User: The target is a 5'-deoxynucleotidase from Methanopyri, possibly one domain of it: MDVEAVYRLKRILRTGWLVRGIPRSSVESVAEHSFGAAMLAWEICHRLAERGIDVDPYKTVVMALIHDLPEALTLDLDVEASRVFGDAKREAEEKAAECVFDEELLDLWREFERRESPEAKAAKLADTLDMALQALEYSQVGFEAYREFLDSAEREARELGREYLLVFKEILRERGWDSNEGGGKGSG

The starting design is a 66-residue minibinder: GRKTKAEIRAEIAELLREIIRRLVSAYADDPRAIDVLEQYARELSEIHGDPRFLEAFREEVRRVRQ

This is the structural model for those sequences.
């Protein structure tokens, strides 16, 4: 594993927030996102297990923690632009992964990218849910575009499967968002 | 055969320069997107120690403004 790449992630900013007007001084790093996703992966795995989905929470946490390490070489590209360069972006990320991971972590990263195993799906849900929760955090300081991130996250959760969508909605509801009513109103 | 890490990094650099060119062309009429792309290219140049990312951005901006 490339240790310099790990420390570089602490300085690389999440571009999706920048392009929507979050001030550079307030935009989270890729490392901060990866930490949030890893911690959410633990919670998600236990809730999925309660719903009968057998997942290894330790594997899922590691997978979520490392999933963006290739961005140490490619930086974070805005998802909205992905249709312009989809194949080229994927090729660059795969080559970057070969540079930054050892064989064991590279296998985990490739499993995450395939999205076929329960662990990979849970890690992807953690990634998506971290984005949704961060959008809610920014909405509290006037970020007007937060709803597009929440709507996108819900669509991604739905694509993962019914139980994944239910866990997604459950955690967001506990944080004061109800997607059926347009969210954001909370009890307080 | 087997490629060195330096050869793989050179391939990554070429792919990222092509991505920069395509994005500049796609967002040529959006000043905010162009500003973000300039910062993206500048940061890549710093991280890789390679001025050709920022050069590719500047060349393509000139080309689309012709």
């Amino acid at each position: 594993m490339d240790v310099e790449a790990v420390y570089r992630l602490k300085r690389i900013l999440r571009t999706g927030w920048l392009v929507r007007g979050i001030p550079r001084s307030s935009v989270e790093s890729v490392a901060e996102h990866s930490f949030g996703a890893a911690m959410l992966a633990w919670e998600i795995c236990h809730r999925l297990a309660e719903r009968g989905i057998d997942v290894d929470p330790y594997k899922t946490v590691v997978m979520a923690l490392i999933h963006d390490l290739p961005e140490a070489l490619t930086l974070d590209l805005d998802v909205e632009a992905s249709r312009v360069f989809g194949d080229a972006k994927r090729e660059a990320e795969e080559k970057a992964a070969e540079c930054v991971f050892d064989e064991e972590l590279l296998d985990l990263w490739r499993e995450f990218e395939r999205r076929e195993s329960p662990e990979a799906k849970a890690a992807k849900l953690a990634d998506t849910l971290d984005m949704a929760l961060q959008a809610l955090e920014y909405s509290q300081v006037g970020f007007e575009a937060y709803r597009e991130f929440l709507d996108s996250a819900e669509r991604e959760a739905r694509e993962l499967g019914r139980e994944y969508l239910l866990v997604f909605k459950e955690i967001l509801r506990e944080r004061g968002w109800d997607s059926n009513e347009g969210g954001g109103k909370g009890s307080g | 055969g087997r490629k060195t890490k330096a050869e793989i990094r050179a391939e990554i650099a070429e792919l990222l320069r092509e991505i920069i060119r395509r994005l500049v062309s796609a967002y040529a009429d959006d000043p905010r997107a162009i500003d973000v792309l300039e910062q993206y290219a500048r940061e890549l140049s710093e991280i890789h120690g390679d001025p050709r990312f920022l050069e590719a951005f500047r060349e393509e901006v000139r080309r689309v403004r012709q």

How does it sit on the target?

Reply: Two helices form the interface. In the first, the binder's Ile8, Ile12, Leu15 and Ile19 lay a nonpolar stripe along the target's surface from Phe85 to Cys99. In the second, the binder's Tyr40 and His48 hydrogen-bond to the target backbone at Thr74 and Leu73, respectively. All structures and binding effects here are inferred by computation, not measured.

User: What does alanine in place of the binder's Leu15 do?

Reply: It is expected to reduce affinity. Leucine rests against the target's Glu91, Ala92 and Lys95, whereas alanine only grazes Ala92, probably leaving a gap in the stripe. The starting design stays.

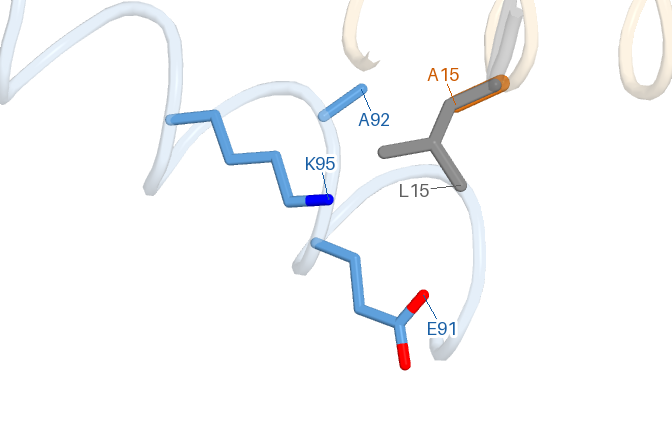
Alanine (orange) in place of Leu15 (gray), with target Glu91, Ala92 and Lys95 (blue). Throughout, dashed lines are the polar contacts of just the one model drawn; the text follows the consensus of the predictions, so the two can differ.

User: And tyrosine in place of Leu15, with lysine in place of Leu23?

Reply: This variant underperforms the start in silico. Tyrosine keeps leucine's neighbors and hydrogen-bonds to target Glu91, while lysine gains a backbone hydrogen bond to target Phe85 and a salt bridge to target Asp87. However, binder Ile19 and Val36 each lose packing, which the new polar contacts may not repay.

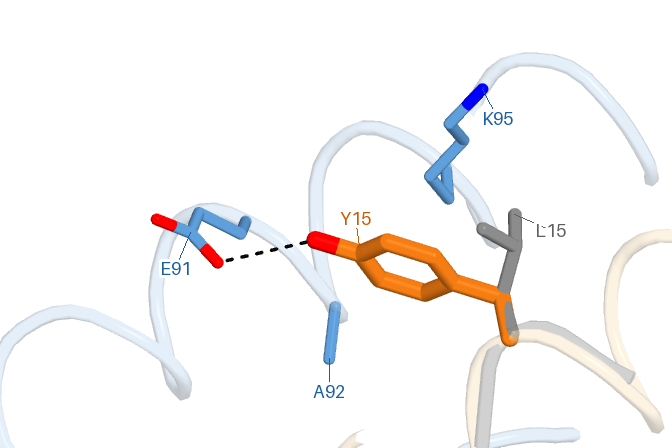
Tyrosine in place of Leu15, with the old binder overlaid on the new pose, beside target Glu91, Ala92 and Lys95.

User: What about leucine in place of Ile8 and isoleucine in place of Arg17?

Reply: The pair is expected to enhance affinity, and both enter the best design so far. Leucine retains contact with the target's Lys95 and Cys99 and also reaches its Glu98. Position 17 makes no lasting target contact in either form. Leucine's shape may fit better, but the two contributions cannot be separated.

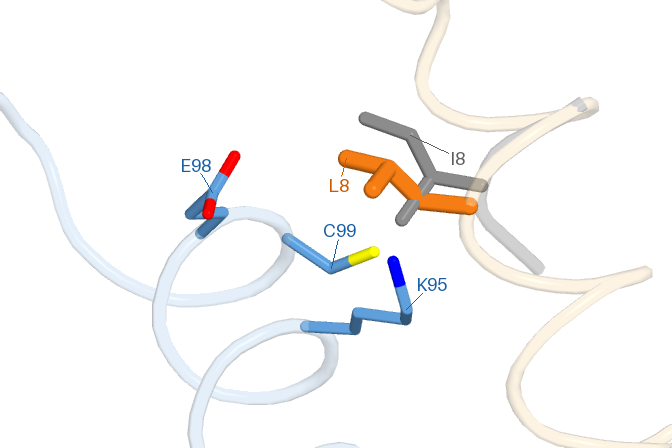
Leucine in place of Ile8, with target Lys95, Glu98 and Cys99.

User: How does glutamate in place of both Ile12 and Ile19 fare?

Reply: It greatly underperforms in silico and is set aside. Binder Ile12 lies against target Lys95 and Ala96, and binder Ile19 against target Leu77, Phe85, Ala88 and Lys89. The variant cannot be placed reliably, so its contacts are unknown, but burying two charges would plausibly be costly.

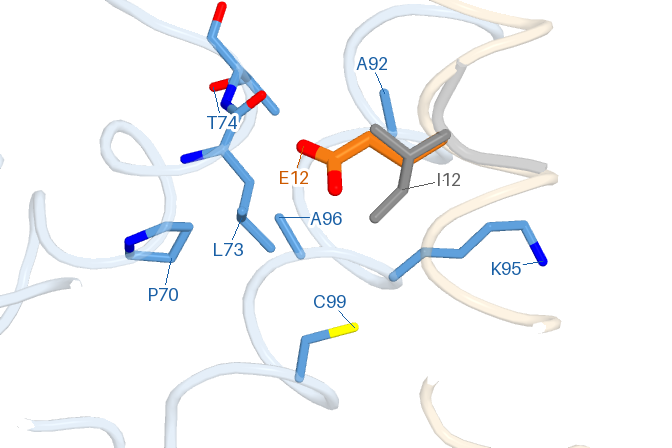
Glutamate in place of Ile12, overlaid on the earlier pose, with target residues including Leu73, Lys95 and Ala96.

User: What about phenylalanine in place of Tyr27?

Reply: Predicted affinity is about the same, so tyrosine stays. In the best design so far, this first-helix residue touches target Val79 and hydrogen-bonds to its backbone. Phenylalanine, lacking the hydroxyl, leans on target Ala81 instead, suggesting that the bond adds little.

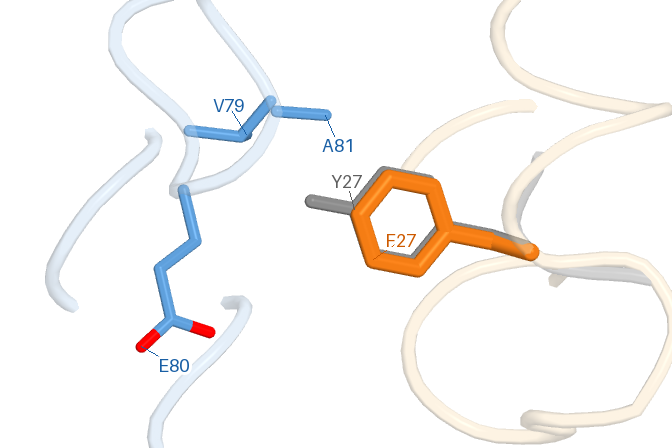
Phenylalanine in place of Tyr27, with target Val79, Glu80 and Ala81.

User: And leucine in place of Lys3, with alanine in place of Leu15?

Reply: Together they are expected to reduce affinity sharply. The loop substitution at position 3 removes a positive charge near target Lys95 but adds no steady contact. Of Leu15's target partners, now Ala88, Glu91, Ala92 and Lys95, alanine keeps only Ala92. Any relief of repulsion seems insufficient to offset that loss.

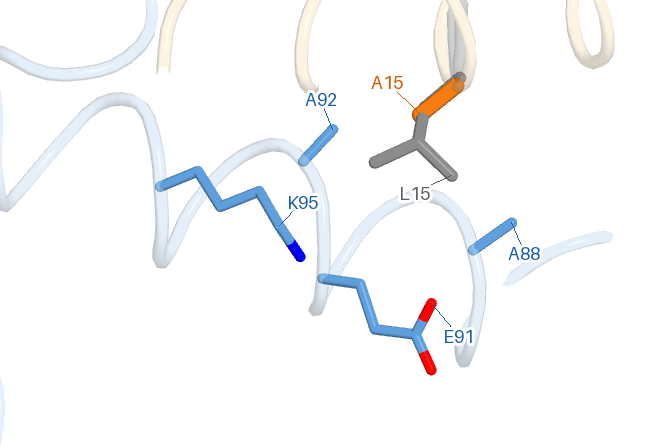
Alanine in place of Leu15, with target Ala88, Glu91, Ala92 and Lys95.

User: What does isoleucine in place of Ala33 do?

Reply: It outperforms the best design so far in silico and is carried forward. Alanine at this second-helix position has no stable target partner, while isoleucine reaches the target's Val19 and Val79. The larger side chain probably helps by shielding those nonpolar surfaces from water.

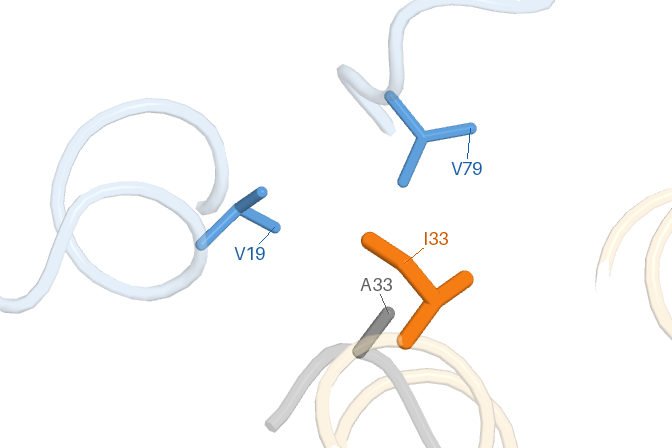
Isoleucine in place of Ala33, with target Val19 and Val79.

User: On that background, what about phenylalanine in place of Tyr27?

Reply: It performs about equally in silico and is not adopted. Both rings contact target Val79 and Ala81, and losing tyrosine's hydrogen bond, here to the backbone of target Glu80, appears to cost little.

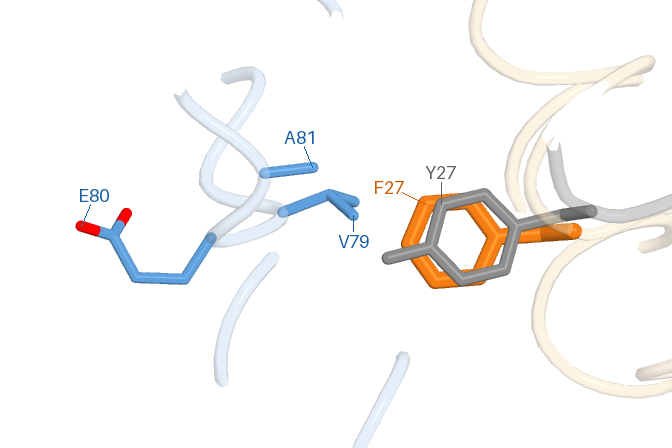
Phenylalanine in place of Tyr27, beside target Val79, Glu80 and Ala81.

User: How about phenylalanine in place of Leu16 and tyrosine in place of Leu37?

Reply: These substitutions are expected to reduce affinity. Phenylalanine meets the same target residues as leucine, Thr74 and Ala92, while tyrosine trades a glancing contact with target Leu77 for a hydrogen bond to target Asp78. Binder Leu15 and Ile19 both lose some packing, so the bulkier rings may disturb the first helix's seating.

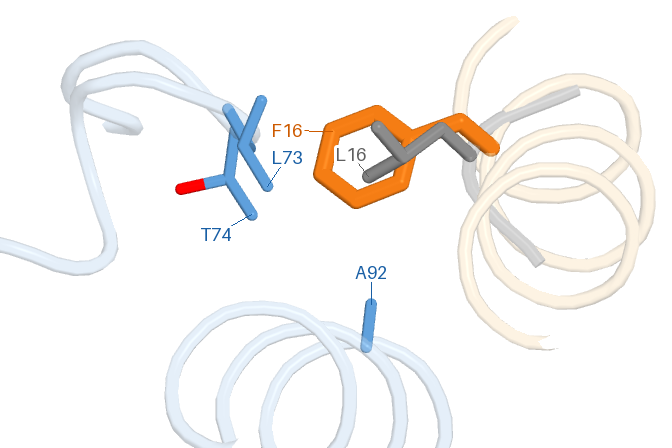
Phenylalanine in place of Leu16, with target Leu73, Thr74 and Ala92.

User: And asparagine in place of Glu11, with serine in place of Val36?

Reply: In silico, this variant underperforms by a wide margin. Neutral asparagine still touches target Lys95 but cannot keep glutamate's salt bridge to it. On the second helix, small, polar serine only brushes target Val19, which valine sits against. Either loss could be responsible, or both.

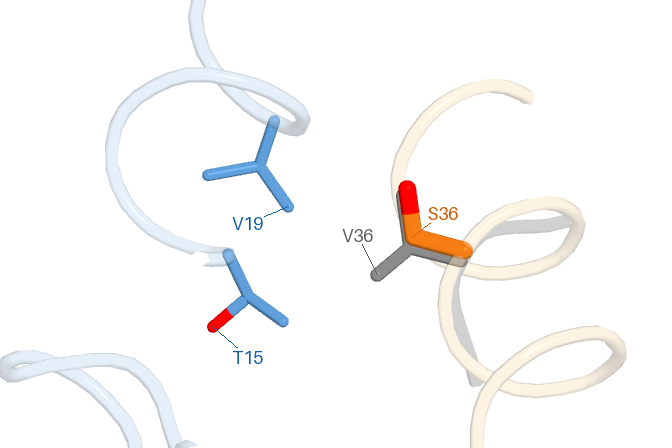
Serine in place of Val36, with target Thr15 and Val19.

User: What happens with tyrosine in place of Leu15 and tryptophan in place of Ile47?

Reply: A large reduction in affinity is expected. Tyrosine loses leucine's contacts with target Glu91 and Lys95 and picks up target Lys89. Tryptophan keeps target Arg8 but exchanges target Leu75 for Glu4 and Leu73. The whole binder shifts, suggesting that the original arrangement cannot accommodate both large rings.

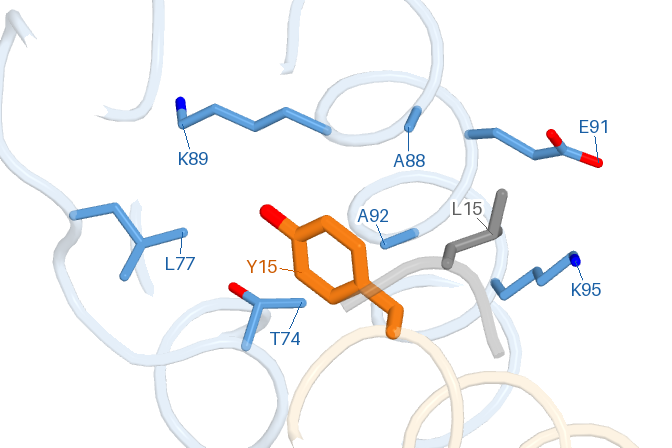
Tyrosine in place of Leu15, with target residues including Ala88, Lys89 and Ala92.

User: What about methionine in place of Lys5 and serine in place of His48?

Reply: The pair underperforms heavily in silico. Methionine stays against target Cys99 but lacks lysine's hydrogen bond to its backbone. Serine loses both histidine's packing and its backbone hydrogen bond at target Leu73. Each helix may thus lose an anchor.

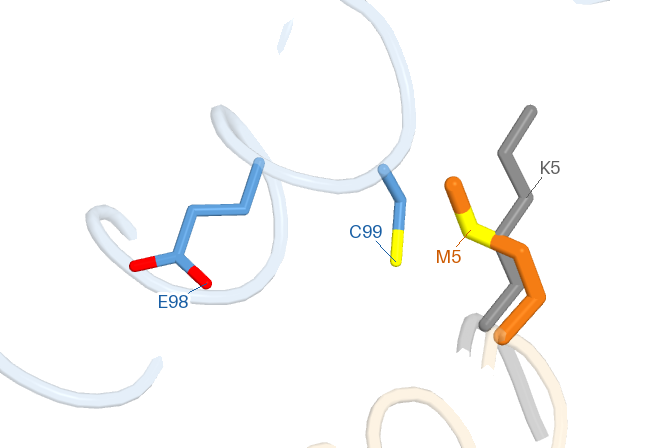
Methionine in place of Lys5, with target Glu98 and Cys99.

User: And threonine in place of Lys5, with phenylalanine in place of Ile19?

Reply: Affinity is expected to hold roughly steady, and neither is kept. Threonine drops the hydrogen bond to target Cys99 and hardly reaches that residue. Phenylalanine retains the target's Phe85 and Lys89 and swaps its Ala88 for Leu77 and Ser82. A gain may cancel a loss, or both changes may matter little.

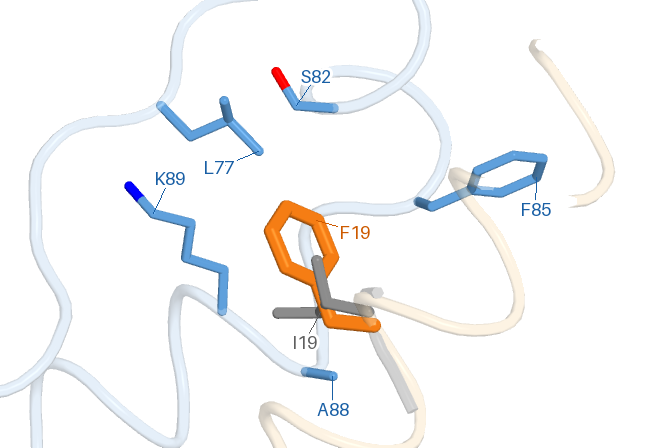
Phenylalanine in place of Ile19, with target Leu77, Ser82, Phe85, Ala88 and Lys89.

User: How do aspartate in place of Ile12 and tryptophan in place of Leu15 fare?

Reply: They are expected to reduce affinity greatly. The original side chains cover the target helix between Ala88 and Ala96, and no dependable binding arrangement emerges for the variant. A charge and a very bulky ring probably suit this close-packed stripe poorly.

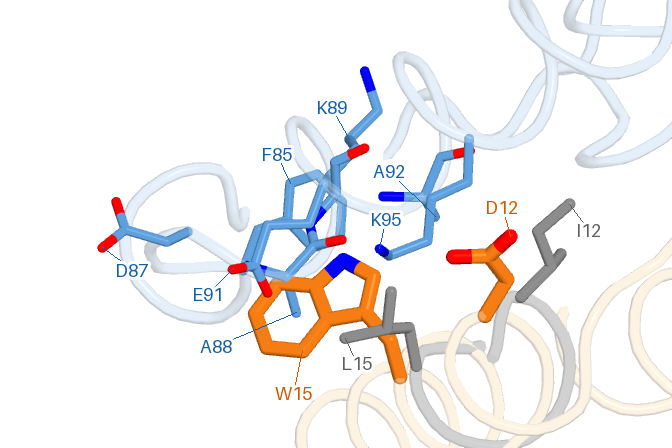
Tryptophan in place of Leu15 and aspartate in place of Ile12, overlaid on the earlier pose, with target residues including Ala88, Ala92 and Lys95.

User: What does valine in place of Ile33 do?

Reply: It comes out about level in silico, so isoleucine remains. Valine, one carbon smaller, keeps target Val19 but lets go of target Val79. This suggests that the Val19 contact accounts for more of the advantage over alanine.

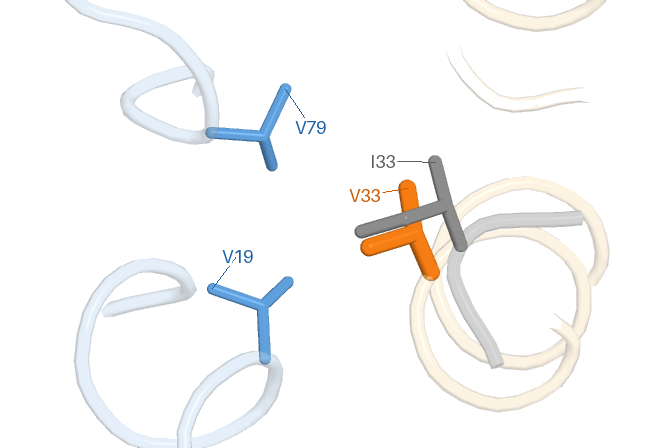
Valine in place of Ile33, with target Val19 and Val79.

User: And tryptophan in place of Lys3, with valine in place of Ile19?

Reply: This variant underperforms the best design so far in silico. Tryptophan removes the like charge near target Lys95 but finds no steady partner, and valine keeps the target's Phe85, Ala88 and Lys89. These contacts do not explain the result, though binder Glu11 loses its salt bridge to target Lys95, which may contribute.

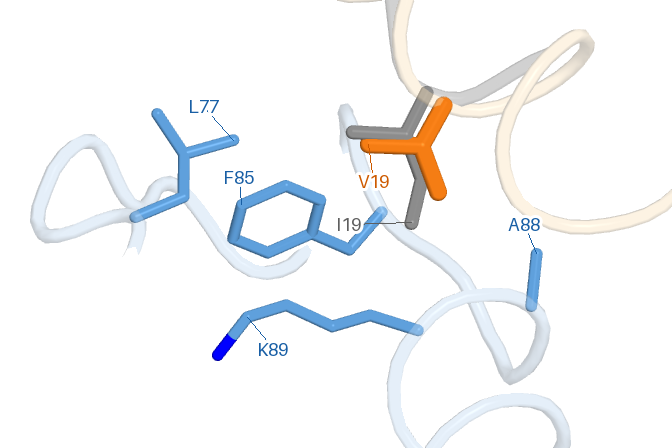
Valine in place of Ile19, with target Leu77, Phe85, Ala88 and Lys89.

User: What about alanine in place of Leu23 and tyrosine in place of His48?

Reply: The combination is expected to enhance affinity, and both are carried forward. Leucine touches the target's Leu77, Val79, Val84 and Phe85, while alanine keeps only Phe85. Tyrosine preserves histidine's packing and backbone hydrogen bond at target Leu73. Binder Arg22, Ala26 and Val36 gain contacts as binder Leu16 and Tyr27 lose some. The helices may settle more favorably, but neither substitution can be credited alone.

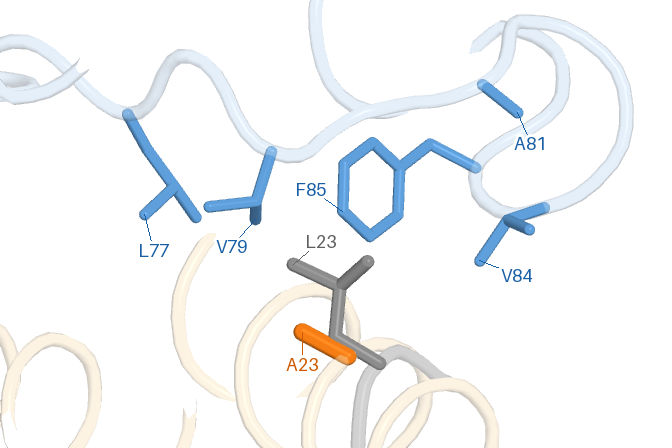
Alanine in place of Leu23, with target Leu77, Val79, Ala81, Val84 and Phe85.

User: With those included, what does phenylalanine in place of Tyr27 do?

Reply: Expected affinity is essentially unchanged, and tyrosine is retained. Phenylalanine gives up the backbone hydrogen bond to target Val79 but still touches that residue and adds target Ala81. The hydroxyl again looks dispensable.

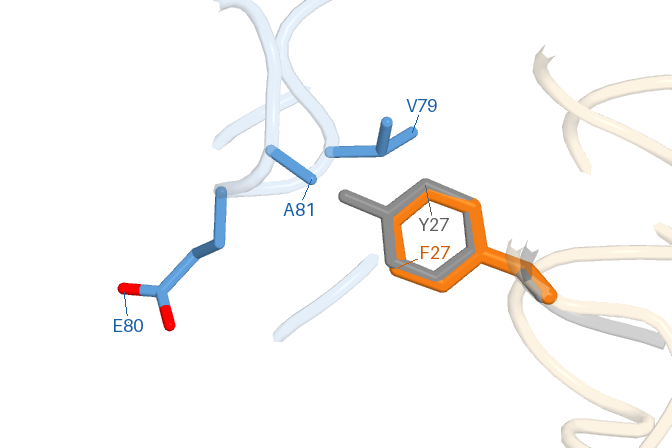
Phenylalanine in place of Tyr27, near target Val79, Glu80 and Ala81.

User: Which design is best overall?

Reply: It has leucine in place of Ile8, isoleucine in place of Arg17, alanine in place of Leu23, isoleucine in place of Ala33 and tyrosine in place of His48. It far outperforms the start in silico, with a confidently predicted interface: GRKTKAELRAEIAELLIEIIRRAVSAYADDPRIIDVLEQYARELSEIYGDPRFLEAFREEVRRVRQ

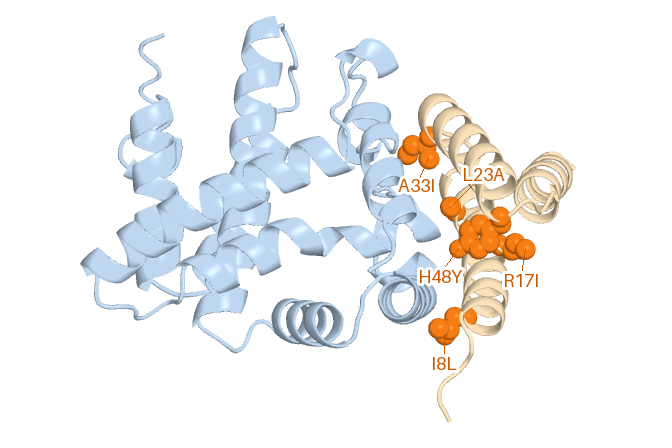
The final complex, with the target pale blue, the binder pale orange and side chains that differ from the start as orange spheres.

User: What does this target want from a binder?

Reply: The predictions favor a nonpolar stripe at binder positions 8, 12, 15 and 19, facing the target from Phe85 to Cys99. Leucine is the preferred residue among those tried at 15, and binder Glu11 offers a salt bridge to target Lys95. Either tyrosine or phenylalanine serves at 27.

On the second helix, they favor branched nonpolar residues at 33 and probably 36, against target Val19. The best design also has hydrogen-bonding rings at 40 and 48 that reach the target backbone at Thr74 and Leu73. Position 40 is never varied, and tyrosine at 48 is favored in combination with alanine at 23.

The predictions argue against alanine at 15. Less directly, since the evidence comes from paired substitutions, they disfavor acidic residues at 12 or 19, large rings at 15, and serine at 36 or 48. They also give little reason to add hydrogen bonds at the expense of existing packing.